The target was an acyl carrier protein from an unclassified Aquimarina.

Target sequence: MDKVNERPVTADGILLQLKQMIIEVVGEDFLSLEDINEDCSFTDDLEMESIEIVQFADKVKGMYGEHVDLAGWMSSMEMEKIFNLTLKEVVAYLEKAILATN

Starting binder sequence: SNQRQAEAISLLFKAIVAKREARASGSAEDLEYLDDVLDELEDAAEESDDEEEKQRLLDAIEEMRRN

Computed backbone of the complex, before any changes:
């Protein structure tokens, strides 16, 4: 019996899920999948507000589990890192966190 | 500016973590740290030129102060 939700976790799969979460937070009237790529920064390219980034982090935690703690990770970053943070870097963090649960 | 936005994001996540820690420990020390972070976040929010973002931040701060 195939379980659709048990597909291998890949960087491309994670990226797609993150794009969808961002659109849910920002709103389909303002952002579409074609507007988002892995090199987008949250602040400059996506122009997300602080509250929207928190809402995104909550969606990530709900999708991938409590061991994935973007809030804890981001709270430890220096402001320059937060300013430059890209979607690709979040994907890399999630890949590492998901593998660590093995 | 983008620097101000990065500061607000940083402080907001620090406040979320601080509230989580204060809720877990119940200690006066953790509650005091949370209040300090929230005071800084409020100051940052008051500098915002975007009234809707400012109000969302102020509402979130008020909710976090209310234990």
């Amino acid at each position: 019996m195939d379980k659709v939700n048990e597909r291998p976790v890949t960087a491309d799969g994670i990226l797609l899920q993150l794009k969808q979460m961002i659109i849910e937070v920002v709103g389909e009237d303002f952002l579409s999948l074609e507007d988002i790529n892995e090199d987008c920064s949250f602040t400059d390219d996506l122009e997300m507000e602080s509250i929207e980034i928190v809402q995104f982090a909550d969606k990530v935690k709900g999708m991938y589990g409590e061991h994935v703690d973007l809030a804890g990770w981001m709270s430890s970053m220096e402001m320059e890192k937060i300013f430059n943070l890209t979607l690709k870097e979040v994907v890399a963090y999630l890949e590492k966190a998901i593998l660590a649960t093995n | 500016s983008n620097q101000r936005q990065a500061e607000a994001i940083s402080l907001l996540f620090k406040a979320i973590v601080a509230k989580r820690e204060a809720r877990a420990s119940g200690s006066a020390e953790d509650l005091e740290y949370l209040d300090d972070v929230l005071d800084e976040l409020e100051d940052a929010a008051e500098e915002s030129d975007d009234e809707e973002e400012k109000q969302r931040l102020l509402d979130a701060i008020e909710e976090m102060r209310r234990n």

All structures and binding outcomes here were predicted by computation, and none was measured.

The first mutant, N2P+Q5E+F13A, altered helix 1 of the starting binder, the initial template. N2 had hydrogen-bonded to the target's D44, Q5 to its M48 backbone, and F13 had covered its I53, V54, A57, A71, M74 and S75. The mutant was predicted to bind more avidly and became the template. P2 lost its hydrogen bond, E5 bonded to the target's S50 backbone, and A13 retained A71, M74 and S75. The binder's I16 also reached A71, so removing the ring may have let the helix settle closer.

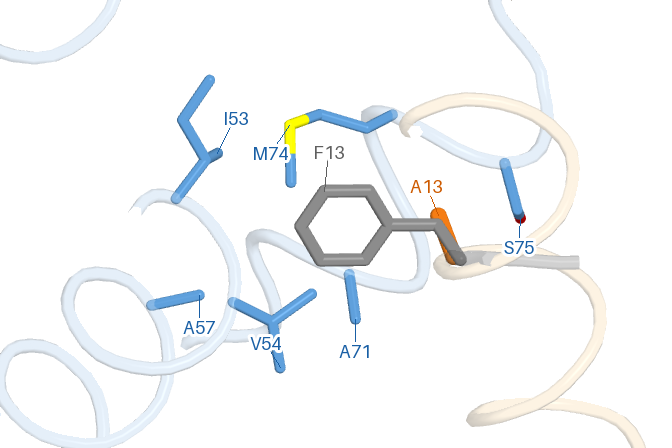
F13A beside the target's I53, V54, A57, A71, M74 and S75, with the old side chain gray, the new orange and target residues blue. Here and below, any dashes link polar atoms that lie close in one sampled model; some don't hold up in repeat predictions, and the text doesn't count them.

A6V+R20K+L57S changed residues that had touched the target's F83, D69 and I51, respectively. In silico, affinity fell sharply. V6 added the target's T43, M79 and I82, and K20 kept the salt bridge to D69, but S57 only grazed I51. Lost hydrophobic cover or crowding by valine could have been responsible.

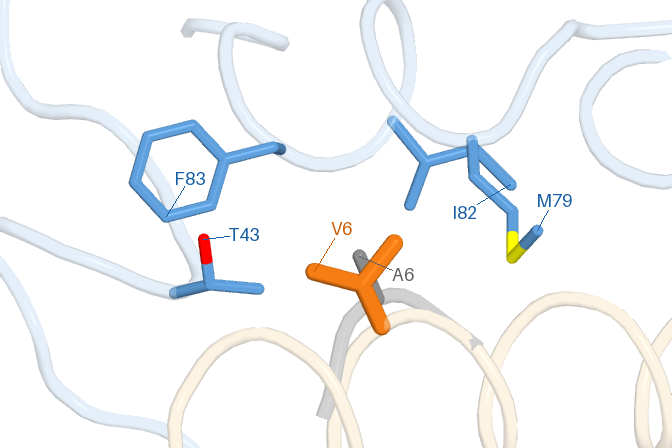
A6V with the target's T43, M79, I82 and F83.

I9F+K14R replaced I9, which lay against the target's S50, I53 and I82, and K14, which hydrogen-bonded to its S75 backbone. With both in place, the binder appeared to underperform the template badly. F9 added the target's V54 and M74, but R14 lacked the hydrogen bond, and the binder's A13 and I16 lost M74 and A71, respectively. The helix may have been less well anchored.

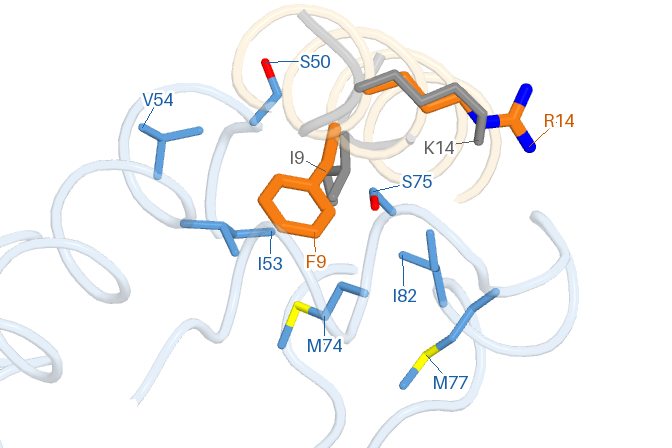
I9F and K14R with the target's S50, I53, V54, M74, S75 and I82.

In P2S+A13I, the proline had rested on the target's F83 and the alanine on its A71, M74 and S75. The change seemed to hurt predicted binding greatly. No reliable complex emerged, leaving it a guess that branched isoleucine fitted poorly.

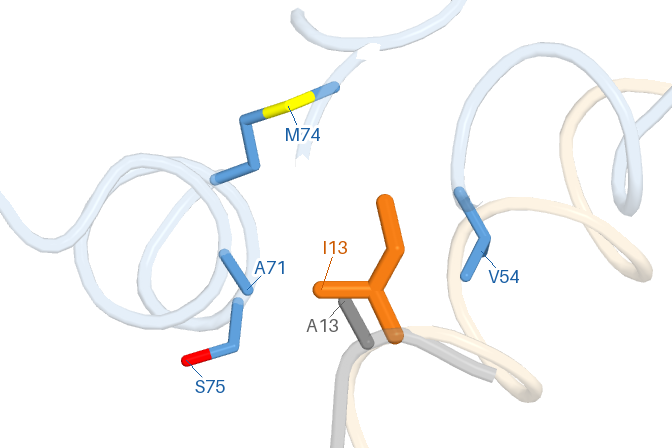
A13I with the target's V54, A71, M74 and S75.

E5Q+A6G+E7L altered residues contacting the target's S50 backbone, F83 and M79, respectively. This mutant was expected to bind far less avidly than the template. Q5 bonded to the target's M48 backbone instead, L7 stayed on M79, and G6 scarcely reached F83. Glycine may have weakened both the packing and the helix.

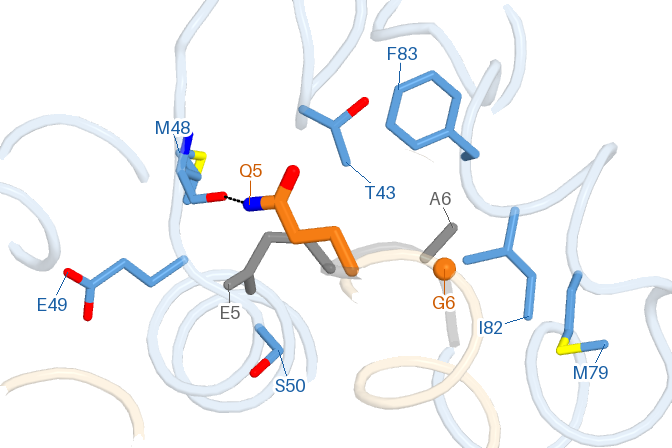
E5Q and A6G with the target's T43, M48, S50, M79 and F83.

I9F+A44V revisited I9, still against the target's S50, I53 and I82, together with A44 in helix 2, which had no lasting target contact. In silico, affinity rose, and this became the template. F9 again added the target's V54 and M74, while the binder's P2 gained a backbone hydrogen bond to T43. V44 stayed off the interface. The ring plausibly filled the hydrophobic patch better, which cast suspicion on K14R in the earlier pairing, although an indirect contribution from V44 remained possible.

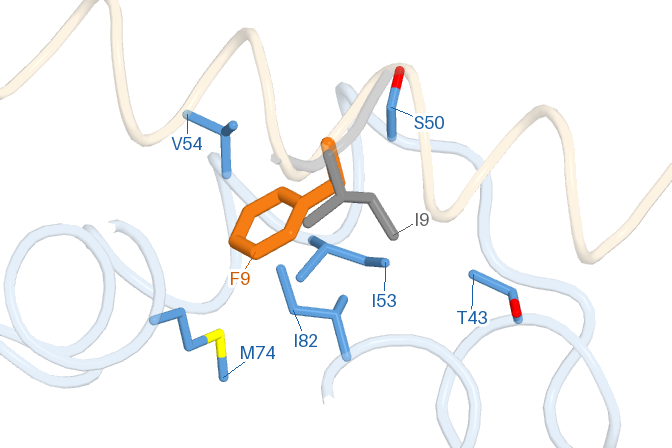
I9F with the target's T43, S50, I53, V54, M74 and I82.

E5S+R56A removed the glutamate bonded to the target's S50 backbone and the helix 3 arginine salt-bridged to its E49. So modified, the modelled binder fell far short of the template. S5 hydrogen-bonded to E49 and A56 touched the target's I51, but the salt bridge and P2's bond to T43 were gone. E49 was left near the binder's acidic D50 and E53, probably an unfavorable arrangement without the arginine.

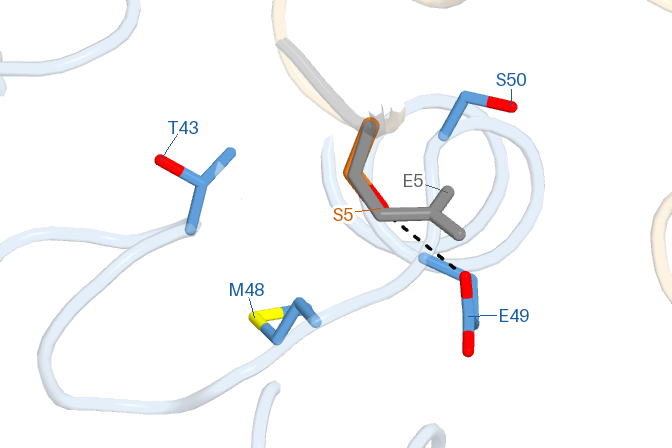
E5S with the target's T43, M48, E49 and S50.

L12M+L57M exchanged two leucines that both touched the target's I51, with L12 also meeting S50 and V54. The change seemed very harmful to predicted binding. Both methionines kept I51, but M12 lost S50. Their flexible chains may have fitted less snugly than leucine.

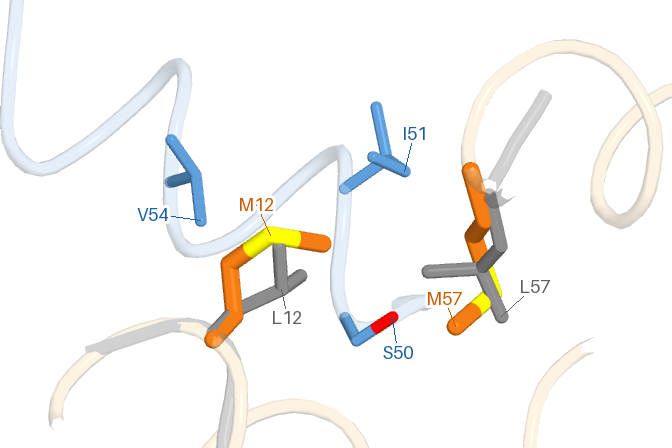
L12M and L57M with the target's S50, I51 and V54.

A8V+L12M paired the same L12 mutation with one at A8, which had just brushed the target's S50. The mutant was predicted to bind much less avidly. V8 pressed against S50, while M12 again lost it and the binder's I16 lost A71. The added bulk may have nudged the helix.

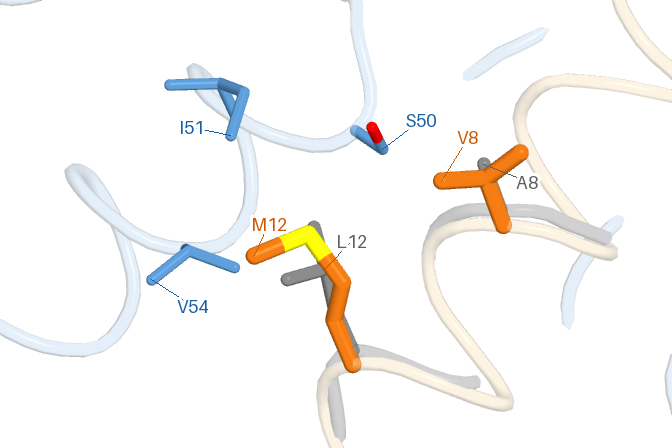
A8V and L12M with the target's S50, I51 and V54.

E7D+E53Y changed E7, against the target's M79, and E53 of helix 3, close to the target's like-charged E49. In silico, affinity dropped steeply. The binder could not be placed with confidence, so no contacts explained the loss.

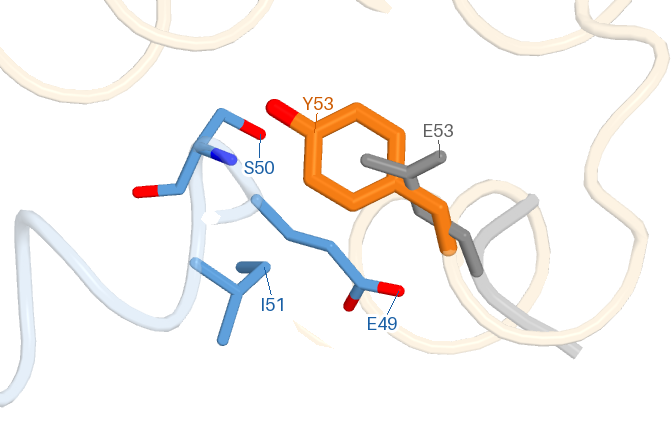
E53Y, laid onto the template's pose, with the target's E49, S50 and I51.

V17A+E53L replaced the same glutamate and V17, which lightly touched the target's A71, G72 and S75. With these in place, the binder appeared far weaker than the template in the prediction. Its pose was again uncertain. Removing the like charge had brought no evident benefit in either pairing.

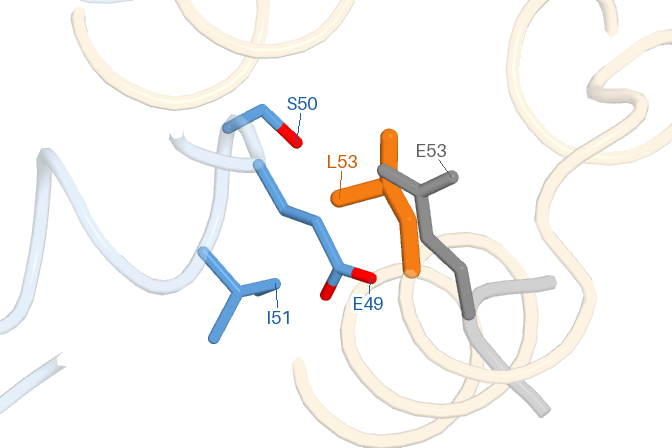
E53L, laid onto the template's pose, with the target's E49, S50 and I51.

L12M+R56F+L57K altered both leucines on the target's I51 and the arginine paired with its E49. The change seemed to hurt modelled binding severely. M12 kept the leucine's contacts this time, but F56 and K57 only skimmed I51. Losing the salt bridge and putting a charge beside a hydrophobic residue were likely costs.

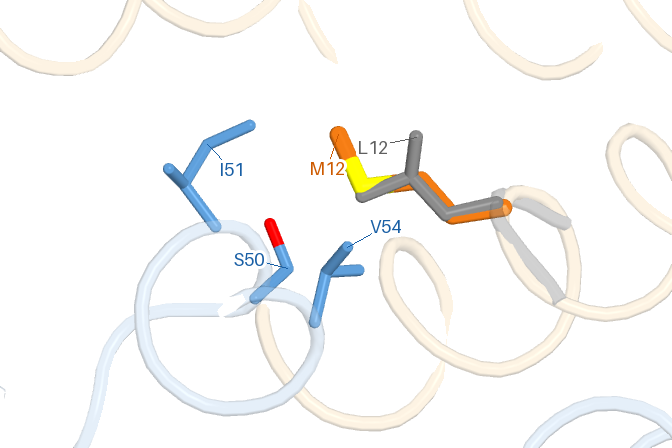
L12M with the target's S50, I51 and V54.

F9Y+R20E changed the ring in the target's hydrophobic patch and the arginine that paired with its D69, near K61. The mutant was expected to bind far less avidly. It yielded no trustworthy pose. Burying a hydroxyl or bringing an acid up to D69 could each have been costly.

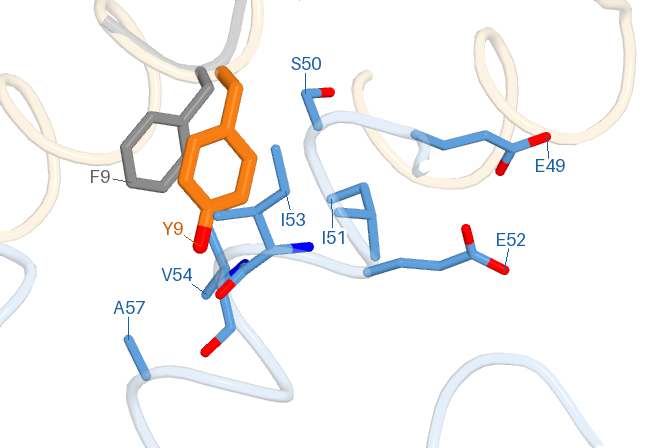
F9Y, laid onto the template's pose, with the target's S50, I51, I53, V54 and A57.

In S10L+V37I, S10 had made only glancing contact with the target's M77 and I82, and V37 in helix 2 had no consistent target contact. In silico, affinity increased, and the mutant became the template. L10 nestled against the target's S75, M79 and I82, while I37 remained off the interface. Added hydrophobic burial seemed the likelier cause, though the mutations were not tested apart.

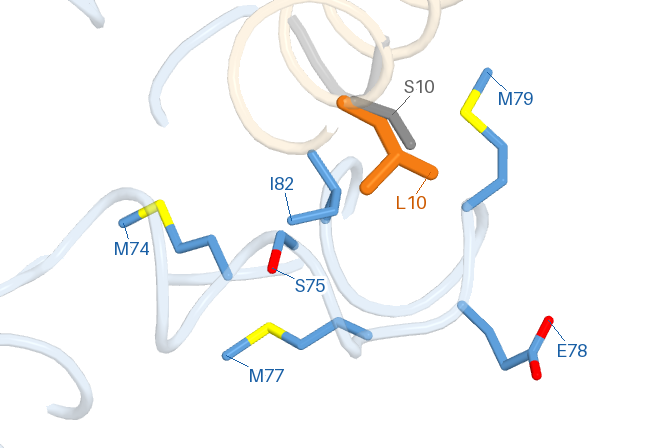
S10L with the target's S75, M77, M79 and I82.

P2Y+Q3W+A13S changed P2 and Q3, both on the target's F83, and A13, against its A71 and S75. With all three in place, the modelled binder trailed the template by a wide margin. Y2 traded the T43 hydrogen bond for one to the target's E47, W3 added M79 and E80, and S13 kept alanine's contacts. These broader contacts did not explain the decline.

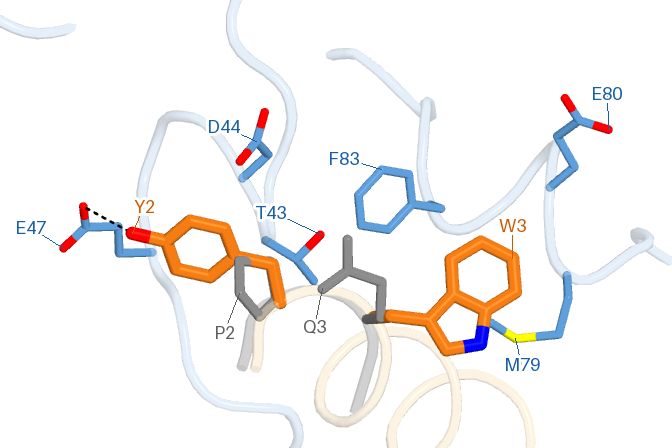
P2Y and Q3W with the target's T43, D44, E47, M79, E80 and F83.

E5S+V17I+E53D altered residues lying by the target's S50, G72 and E49, respectively. The change seemed to hurt predicted binding considerably. S5 again bonded to E49 instead of S50, I17 met G72, and D53 remained near E49. The binder's P2 lost its T43 bond, as in the other E5S mutant, and L10 lost I82, suggesting that E5 helped seat helix 1.

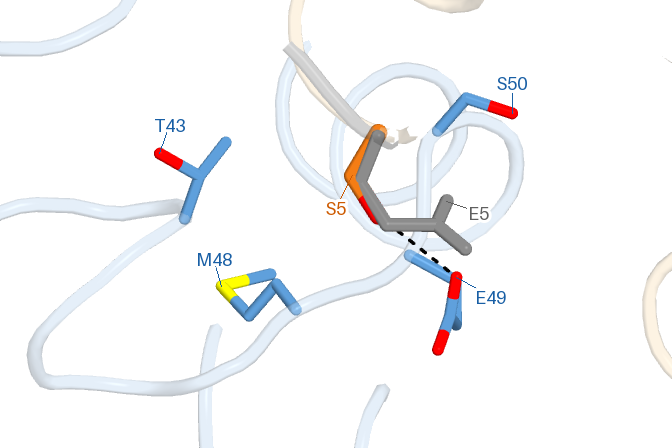
E5S with the target's T43, M48, E49 and S50.

P2H+E5N+A13Y replaced the residues hydrogen-bonded to the target's T43 and S50, plus the alanine against its A71 and S75. The mutant was predicted to bind far less avidly. No dependable pose was found, though disturbed hydrogen bonds and renewed bulk at binder position 13 were plausible causes.

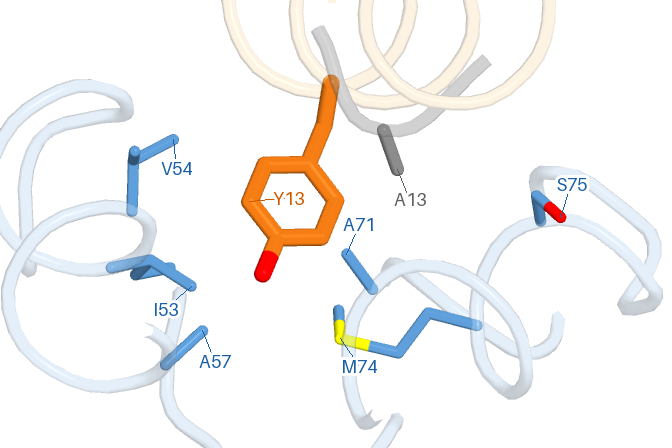
A13Y with the target's I53, V54, A57, A71, M74 and S75.

The best design carried N2P+Q5E+I9F+S10L+F13A+V37I+A44V. It had a confidently modelled interface and was predicted to bind far better than the starting binder.

Final binder sequence: SPQREAEAFLLLAKAIVAKREARASGSAEDLEYLDDILDELEDVAEESDDEEEKQRLLDAIEEMRRN

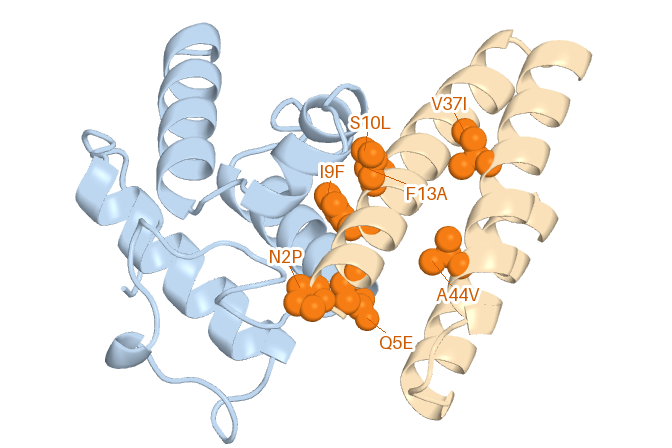
The final complex, with the target pale blue, the binder pale orange and side chains differing from the start as orange spheres.

The predictions favored a hydrophobic face on binder helix 1: phenylalanine at position 9 against the target's I53, V54, M74 and I82, leucine at 10 by M79 and I82, and I16 by V54 and A71. Leucines at binder positions 12 and 57 suited the target's I51, and small alanines suited positions 6 and 13. Around this core, the favored polar links ran from the binder's P2 backbone to the target's T43, E5 to the S50 backbone, K14 to the S75 backbone, R20 to D69 and R56 to E49.

The predictions disfavored mutants with methionine at binder position 12, larger residues at 13, polar residues at 57, or replacements for P2, E5, E53 or either salt-bridging arginine. Extra contacts alone did not ensure better predicted binding. Because every mutant combined several mutations, each of these preferences remained an inference.